Editing an antibody Fv against a Complex 1 LYR domain protein

The starting design is an antibody Fv modelled against the helices and loops of a Complex 1 LYR protein domain-containing protein from Agaricomycetes. All structures and binding effects here are computed estimates that await experimental confirmation.

Target, possibly one domain of the protein: MSGRHSGLQREVLSLYRRALRMVNSKPEPARPKFLLYVRHAFRTQATAVSPRNISAIEHILRRGRRQLEMYEDSKVRDCWVSKEMLQWGVHNPGRRNKHQPPAEIPS

Starting design: VH: EVQLVESGGGLVQPGGSLRLSCAASGFTYGPVFIHWVRQAPGKGLEWVARIFVISGTTRYADSVKGRFTISADTSKNTAYLQMNSLRAEDTAVYYCSRLIELLFGPNVVWGQGTLVTVSS VL: DIQMTQSPSSLSASVGDRVTITCRASQDIDYDLAWYQQKPGKAPKLLIYSALILYSGVPSRFSGSRSGTDFTLTISSLQPEDFATYYCQQDYSTPLTFGQGTKVEIK

Co-folded model of the target and the binder:
């Protein structure tokens, strides 16, 4: 992997940090759903395209920035997480926000 | 599970009007686009209109501009296509499609379609 | 308006065959192309988005590729349930436009 690959890694991390700031801007009751959504999105994209296809990865990042801008709109106050995302979250625990208990998950 | 159900199709004379509805039975939170796509009998797919539900921003195919209006009522979880000045070439099955922008990918749901026939 | 020229308009193939369908955009559309499958009397189903990325639940025998303004849908080993009409659609700019379709029939 070249230096261009490490530049893309920095862009991914920058986008992820921006996504976490978006989560923190949302109404407190909705933040656990937004956090699960963000974690699921960034963790499941690792296999979406070949790591050798730099131009496709750059496109995915451009799309991701546009999509994040849509979520940053203050009119977006909640999100729906799919059953698949909820199940993924159960099997992929991250650091939990100790000030907000996990949402109760029917399953 | 999200389902979309179109309604309002039927037989109408040229120059007439019809309003199609697209009712969602599940959740539509987030950045949501609603599209109308039509298919004339035995023909291919043709995009008709789009609304971005949060802003109300609309876009139309040139073939329907000025005659068709897309709208959404978030309180009813329903989108509409108002079709005026109908012509024979508007005869088609009309599908609604909901697209929710997810980070790095879309979530897409389609309805079953509703038939509009414009005939004398 | 962006024209999408799809070829062939129809093809006949046997189960197990490799099938390739092409779509050419009249201008650069980046990776903003989707592939849809439609069976008679049914709504279209999304197969591929961003030219390359398999939609959730779509079998791995489906793949997409891009070379400039030329886009390809490939079915690596045709199955009986793959009889359908296939459409490309650009999502680069409005009006959104579809190719004219490719009907895949069993031989």

Numbering runs sequentially along each chain. Binder residues are marked heavy or light, and all others belong to the target. In CDR-H3, heavy Leu103 and Phe104 lie against a largely hydrophobic helical surface. The other heavy loops cover Met70, Tyr71 and the loop that follows, while the light chain sits around Val49 and His59. The reference, meaning the best design so far, begins as this Fv.

1. Would you expect heavy F104S to help the binder engage the target? Prediction: No, it should hinder engagement. Phenylalanine rests against Leu15, Ala41, Phe42, Gln45, Ile60 and Gly64, with a backbone hydrogen bond to Gln67. Serine loses these contacts, probably because it is too small and polar to fill the pocket.

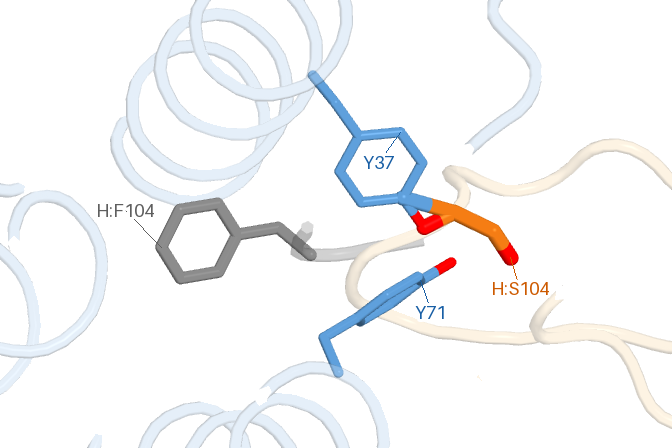
Heavy F104S near Tyr37 and Tyr71, with the old binder laid onto the new pose, the old side chain gray, the new orange and target residues blue. Here and below, any dashes link polar atoms that lie close in one sampled model; the discussion ignores those that don't recur across predictions.

2. How should heavy G105T bind relative to the reference? Prediction: Likely comparably. This CDR-H3 glycine only grazes Arg63 and Gln67. Threonine adds a hydrogen bond to Gln45, but heavy Leu103 loses contact with Ala41, perhaps offsetting it. The edit is not kept.

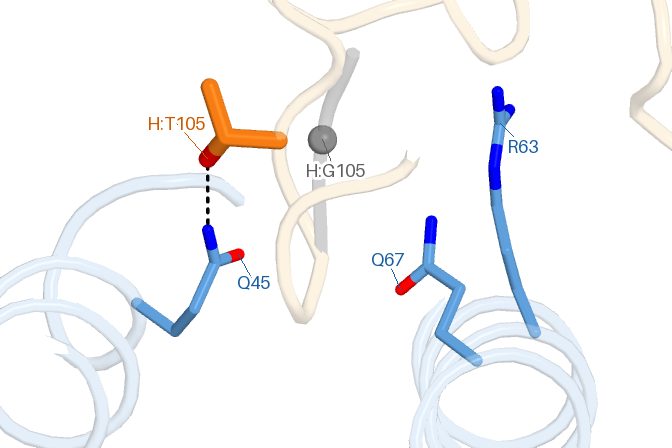
Heavy G105T with Gln45, Arg63 and Gln67.

3. Is the heavy F52L variant worse at binding than the reference? Prediction: No, they are comparable. The CDR-H2 ring lies against Met70, which leucine hardly reaches, so this contact seems to contribute little. The reference stands.

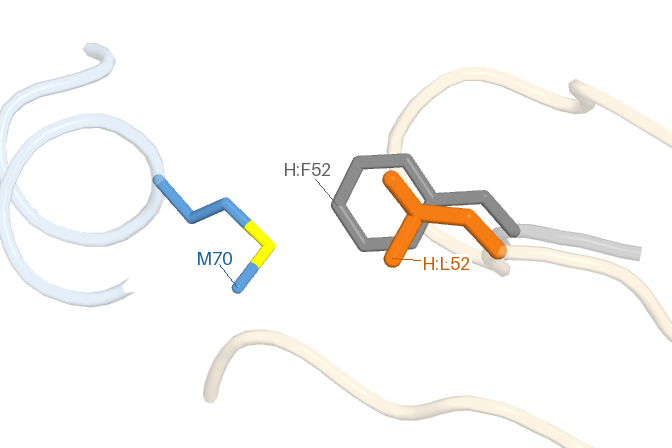
Heavy F52L beside Met70.

4. What does heavy F33Y/E101Q/G105S do to binding strength? Prediction: It decreases. Heavy Gln101 lacks the glutamate's salt bridge to Arg63 and its hydrogen bonds to Gln67 and Tyr71. In CDR-H1, heavy Tyr33 slips off Met70, while heavy Ser105 merely brushes Gln45. No single edit can be blamed, and none is kept.

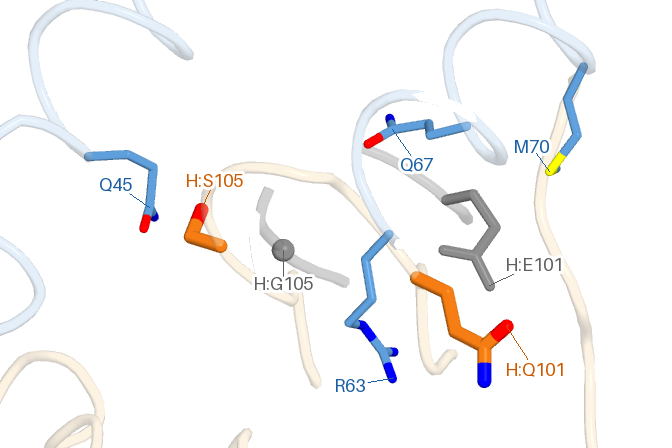
Heavy E101Q/G105S with Gln45, Arg63, Gln67 and Met70.

5. Is heavy G30I/N107R harmful or helpful to the complex? Prediction: Helpful. Where the old residues made little contact, heavy Ile30 in CDR-H1 packs against Asp78 and Cys79, and heavy Arg107 in CDR-H3 against Trp80. Heavy Tyr29 also gains backbone-to-backbone hydrogen bonds with Arg77 and Asp78, suggesting a closer fit to this loop. The variant becomes the reference.

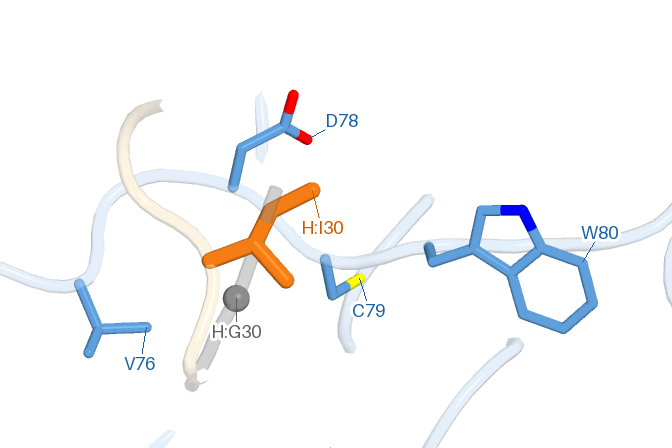
Heavy G30I with Val76, Asp78, Cys79 and Trp80.

6. Would you expect heavy T28I/L99Q/G105S to aid engagement? Prediction: Yes, it should help. Heavy positions 28 and 105 still only skim Asp78 and Gln67, respectively, and heavy Gln99 just reaches Arg63. Heavy Leu103 trades contact with Phe42 for Gln67. These shifts do not clearly explain the gain. All three edits carry forward.

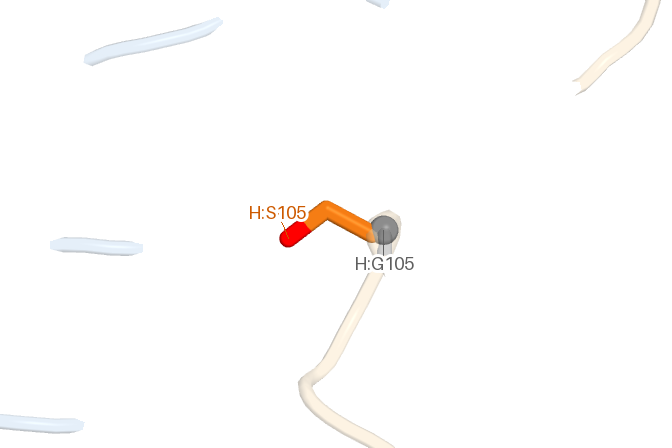
Heavy G105S, with no target residue close enough to draw.

7. How should light D32G bind relative to the reference? Prediction: Likely comparably. Glycine removes a CDR-L1 salt bridge to Arg66 and only grazes His59. The charge pair may barely repay the cost of shedding water. The reference is unchanged.

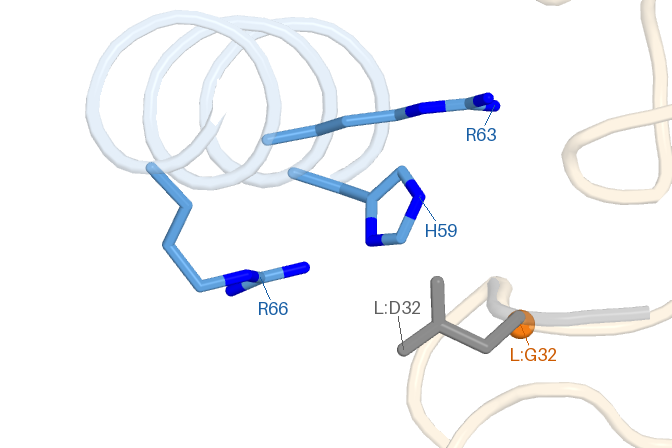
Light D32G with His59, Arg63 and Arg66.

8. Does heavy I30L/F33I/R107S bind worse than the reference? Prediction: Yes, worse. Heavy Leu30 preserves the packing with Asp78 and Cys79, but heavy Ile33 loses Met70 and heavy Ser107 loses Trp80. Those losses plausibly outweigh a salt bridge gained between heavy Glu101 and Arg63. The variant is dropped.

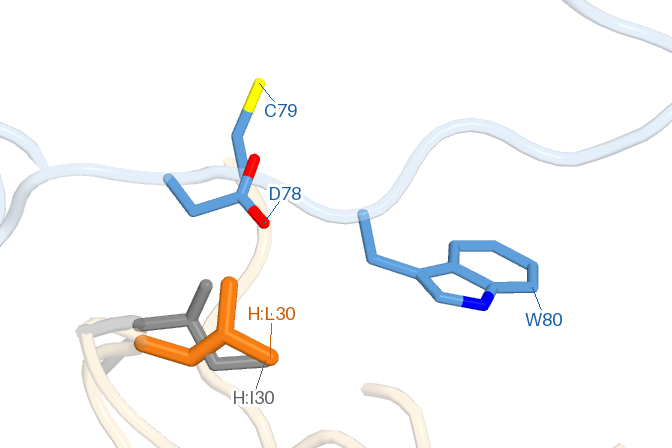
Heavy I30L with Asp78, Cys79 and Trp80.

9. What is the impact of heavy P106V on binding strength? Prediction: It increases. Both residues make only glancing contact with Arg63, but neighbouring heavy Ser105 gains a backbone hydrogen bond to Gln67. Removing proline's ring may let CDR-H3 settle more favorably. This is the new reference.

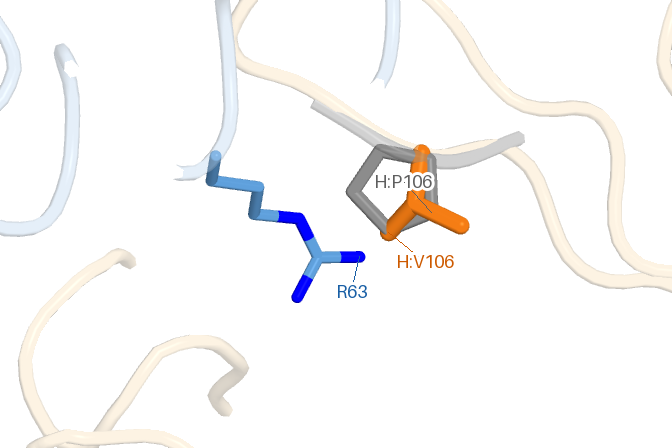
Heavy P106V beside Arg63.

10. Is heavy I30S/L102P harmful or helpful to the complex? Prediction: Harmful. Heavy Ser30 gives up close packing with Asp78 and Cys79, and heavy Tyr29 loses its bonds to Arg77. Heavy Pro102 holds Tyr37 and Gln67 but loses Trp80. Either edit could loosen the grip on the target loop, and neither is kept.

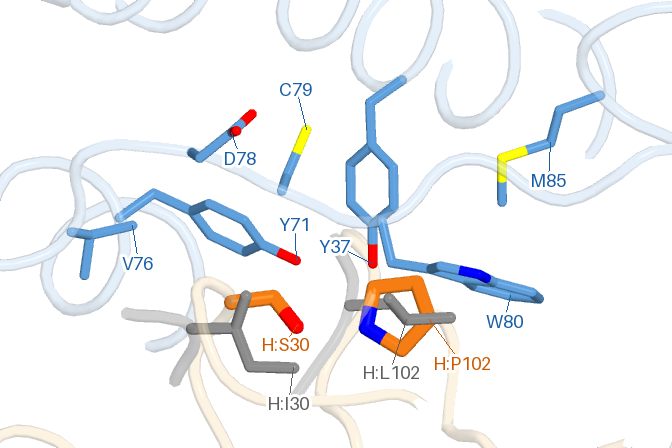
Heavy I30S/L102P with target residues including Tyr37, Asp78, Cys79 and Trp80.

11. Would you expect heavy S105A to aid engagement? Prediction: No, engagement seems unaffected. Alanine loses serine's packing against Gln45 but keeps the backbone bond to Gln67, so the hydroxyl appears dispensable. Serine stays in the reference.

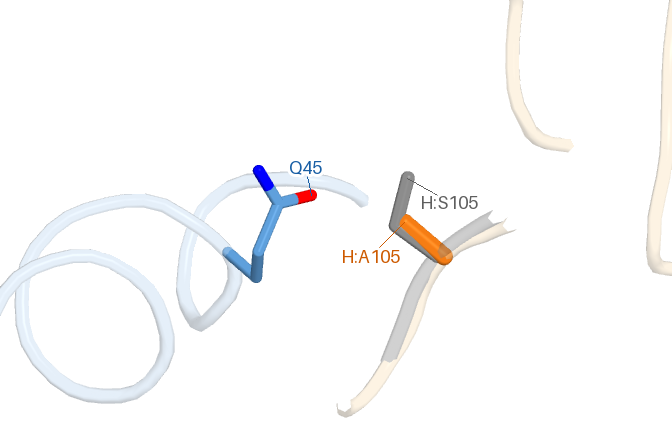
Heavy S105A beside Gln45.

12. How should heavy I30V/F104L with light Y31R bind relative to the reference? Prediction: Likely far worse. Heavy Leu104 retains Phe42 and Gln45 but loses Leu15, Ala41, Ile60 and Gly64. Heavy Val30 loses Asp78, light Arg31 loses a hydrogen bond to Asn53, and heavy Ile100 and Leu102 leave Trp80. An underfilled pocket is a plausible cause, though it is not isolated. The variant is dropped.

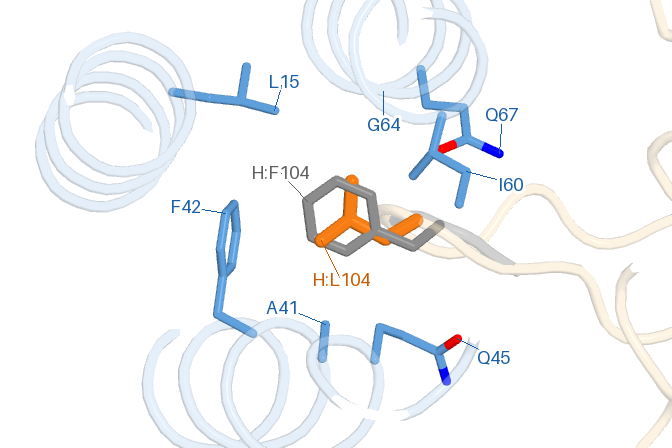
Heavy F104L with Leu15, Ala41, Phe42, Gln45, Ile60, Gly64 and Gln67.

13. Is heavy E101Q/R107N with light D32S worse at binding than the reference? Prediction: No, they are comparable. Heavy Gln101 loses a hydrogen bond to Gln67 but holds Met70 and Tyr71. Heavy Asn107 still meets Trp80, and light position 32 remains peripheral. These three charges seem unnecessary here. The reference stands.

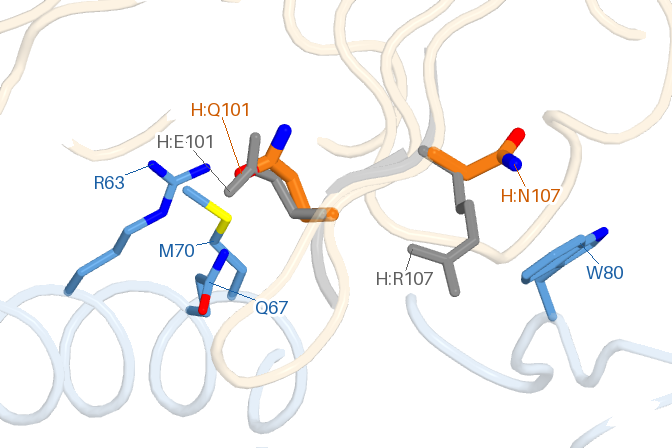
Heavy E101Q/R107N with Arg63, Gln67, Met70 and Trp80.

14. What does heavy R107N alone do to binding strength? Prediction: It is essentially unaffected. Asparagine lies against Trp80 as arginine does, although heavy Tyr29 loses one hydrogen bond to Arg77. Since this restores the starting residue, heavy G30I probably supplied most of the gain in variant 5. Arginine stays.

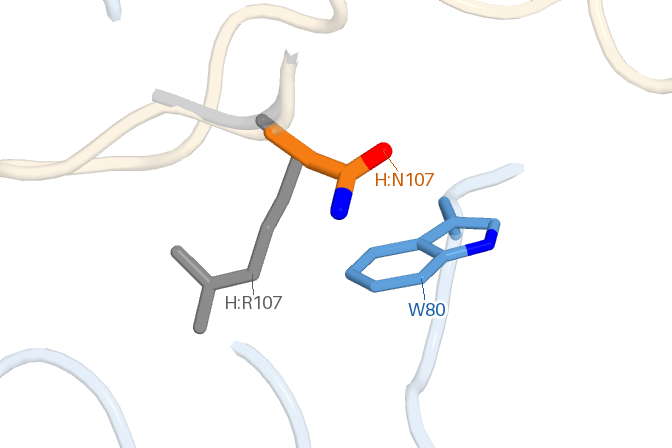
Heavy R107N beside Trp80.

15. Is light Y49S/S50N harmful or helpful to the complex? Prediction: Neither; roughly neutral. Light position 49, in the framework, loses only a faint touch on Gln45. In CDR-L2, light Asn50 keeps the hydrogen bond to His59 and adds packing with His59, Ile60 and Arg63, without evident net benefit. Neither edit is kept.

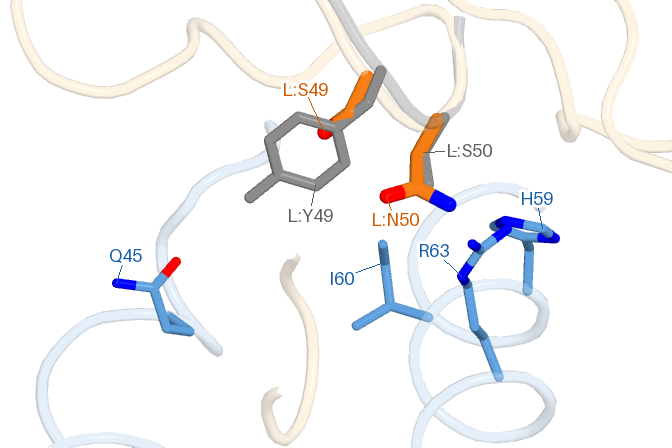
Light Y49S/S50N with Gln45, His59, Ile60 and Arg63.

16. Would you expect light S50Q to aid engagement? Prediction: No, engagement seems unchanged. Glutamine preserves serine's bond to His59 and adds packing with His59 and Arg63. Extra polar bulk here apparently earns little, and the reference stands.

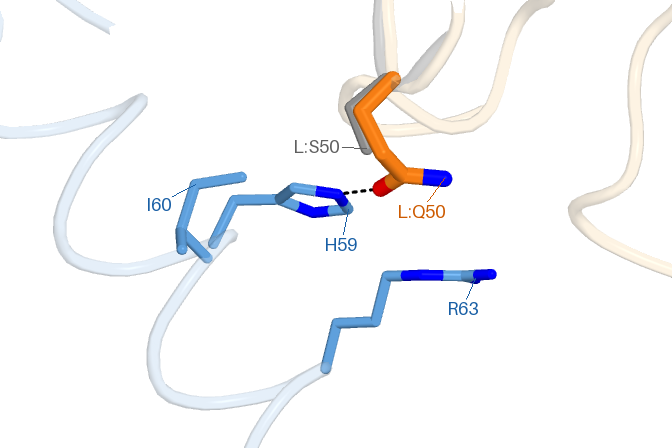
Light S50Q with His59, Ile60 and Arg63.

17. How should heavy L103E/F104N bind relative to the reference? Prediction: Binding is likely severely impaired. Heavy Glu103 stops packing against Tyr37, Gln67 and Leu68, and heavy Asn104 retains only Gln45. Light Ile53 also loses Val49 and Ile60. Charged and polar groups probably suit this hydrophobic surface poorly. Both edits are dropped.

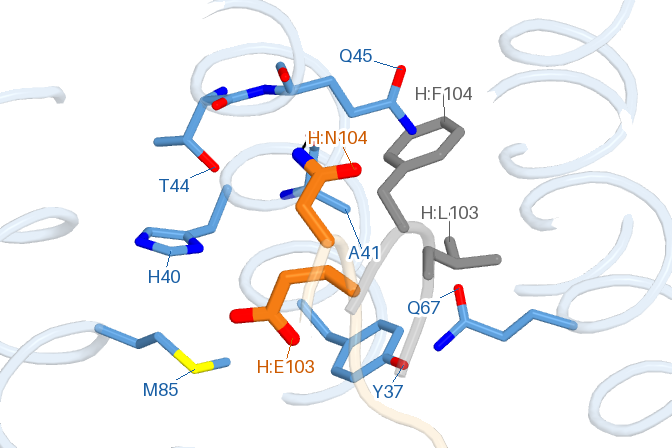
Heavy L103E/F104N with target residues including Tyr37, Ala41, Gln45 and Gln67.

18. Does heavy F52Y/I100P with light D32Y bind worse than the reference? Prediction: Yes, worse. Heavy Tyr52 keeps Met70, and light Tyr32 gains packing with His59 and a hydrogen bond to Arg66. However, heavy Pro100 loses Trp80 and heavy Ser105 loses its bond to Gln67, so proline may distort CDR-H3. The reference stands.

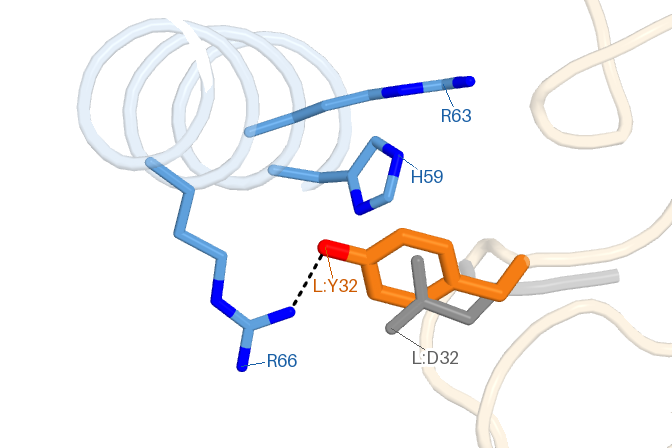
Light D32Y with His59, Arg63 and Arg66.

The best design overall is variant 9, carrying heavy T28I/G30I/L99Q/G105S/P106V/N107R. It is predicted to bind far better than the start, and its interface is modelled with confidence.

Final design: VH: EVQLVESGGGLVQPGGSLRLSCAASGFIYIPVFIHWVRQAPGKGLEWVARIFVISGTTRYADSVKGRFTISADTSKNTAYLQMNSLRAEDTAVYYCSRQIELLFSVRVVWGQGTLVTVSS VL: DIQMTQSPSSLSASVGDRVTITCRASQDIDYDLAWYQQKPGKAPKLLIYSALILYSGVPSRFSGSRSGTDFTLTISSLQPEDFATYYCQQDYSTPLTFGQGTKVEIK

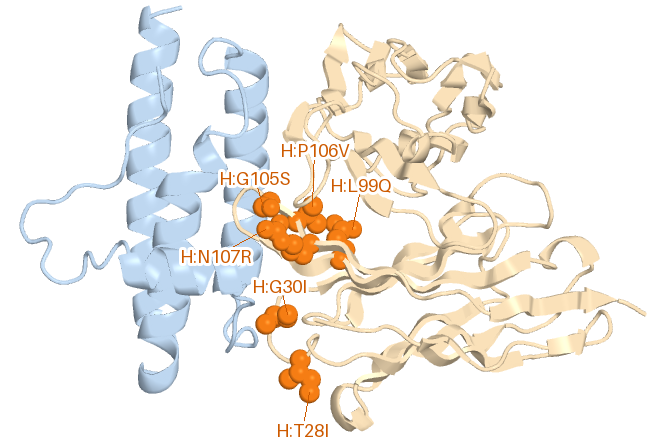
The final complex, with the target pale blue, the binder pale orange and side chains that differ from the start as orange spheres.

The predictions favor a hydrophobic CDR-H3 tip: a large aromatic at heavy 104 for the pocket around Phe42 and Ile60, and leucine at heavy 103 against Tyr37 and Leu68. They also favor aliphatic side chains at heavy 30, 100 and 102 along Asp78 to Trp80, backbone pairing by heavy Tyr29, and valine over proline at heavy 106. Heavy Phe33 against Met70 and light Tyr31 near His59 look worth retaining, although they change only alongside other edits.

Heavy 52 and 105 and light 32 and 50 appear tolerant, and added polar contacts there bring no clear predicted gain. The changes to avoid are smaller or polar residues at the CDR-H3 tip and, less certainly, a shorter side chain at heavy 30 or proline at heavy 100 or 102.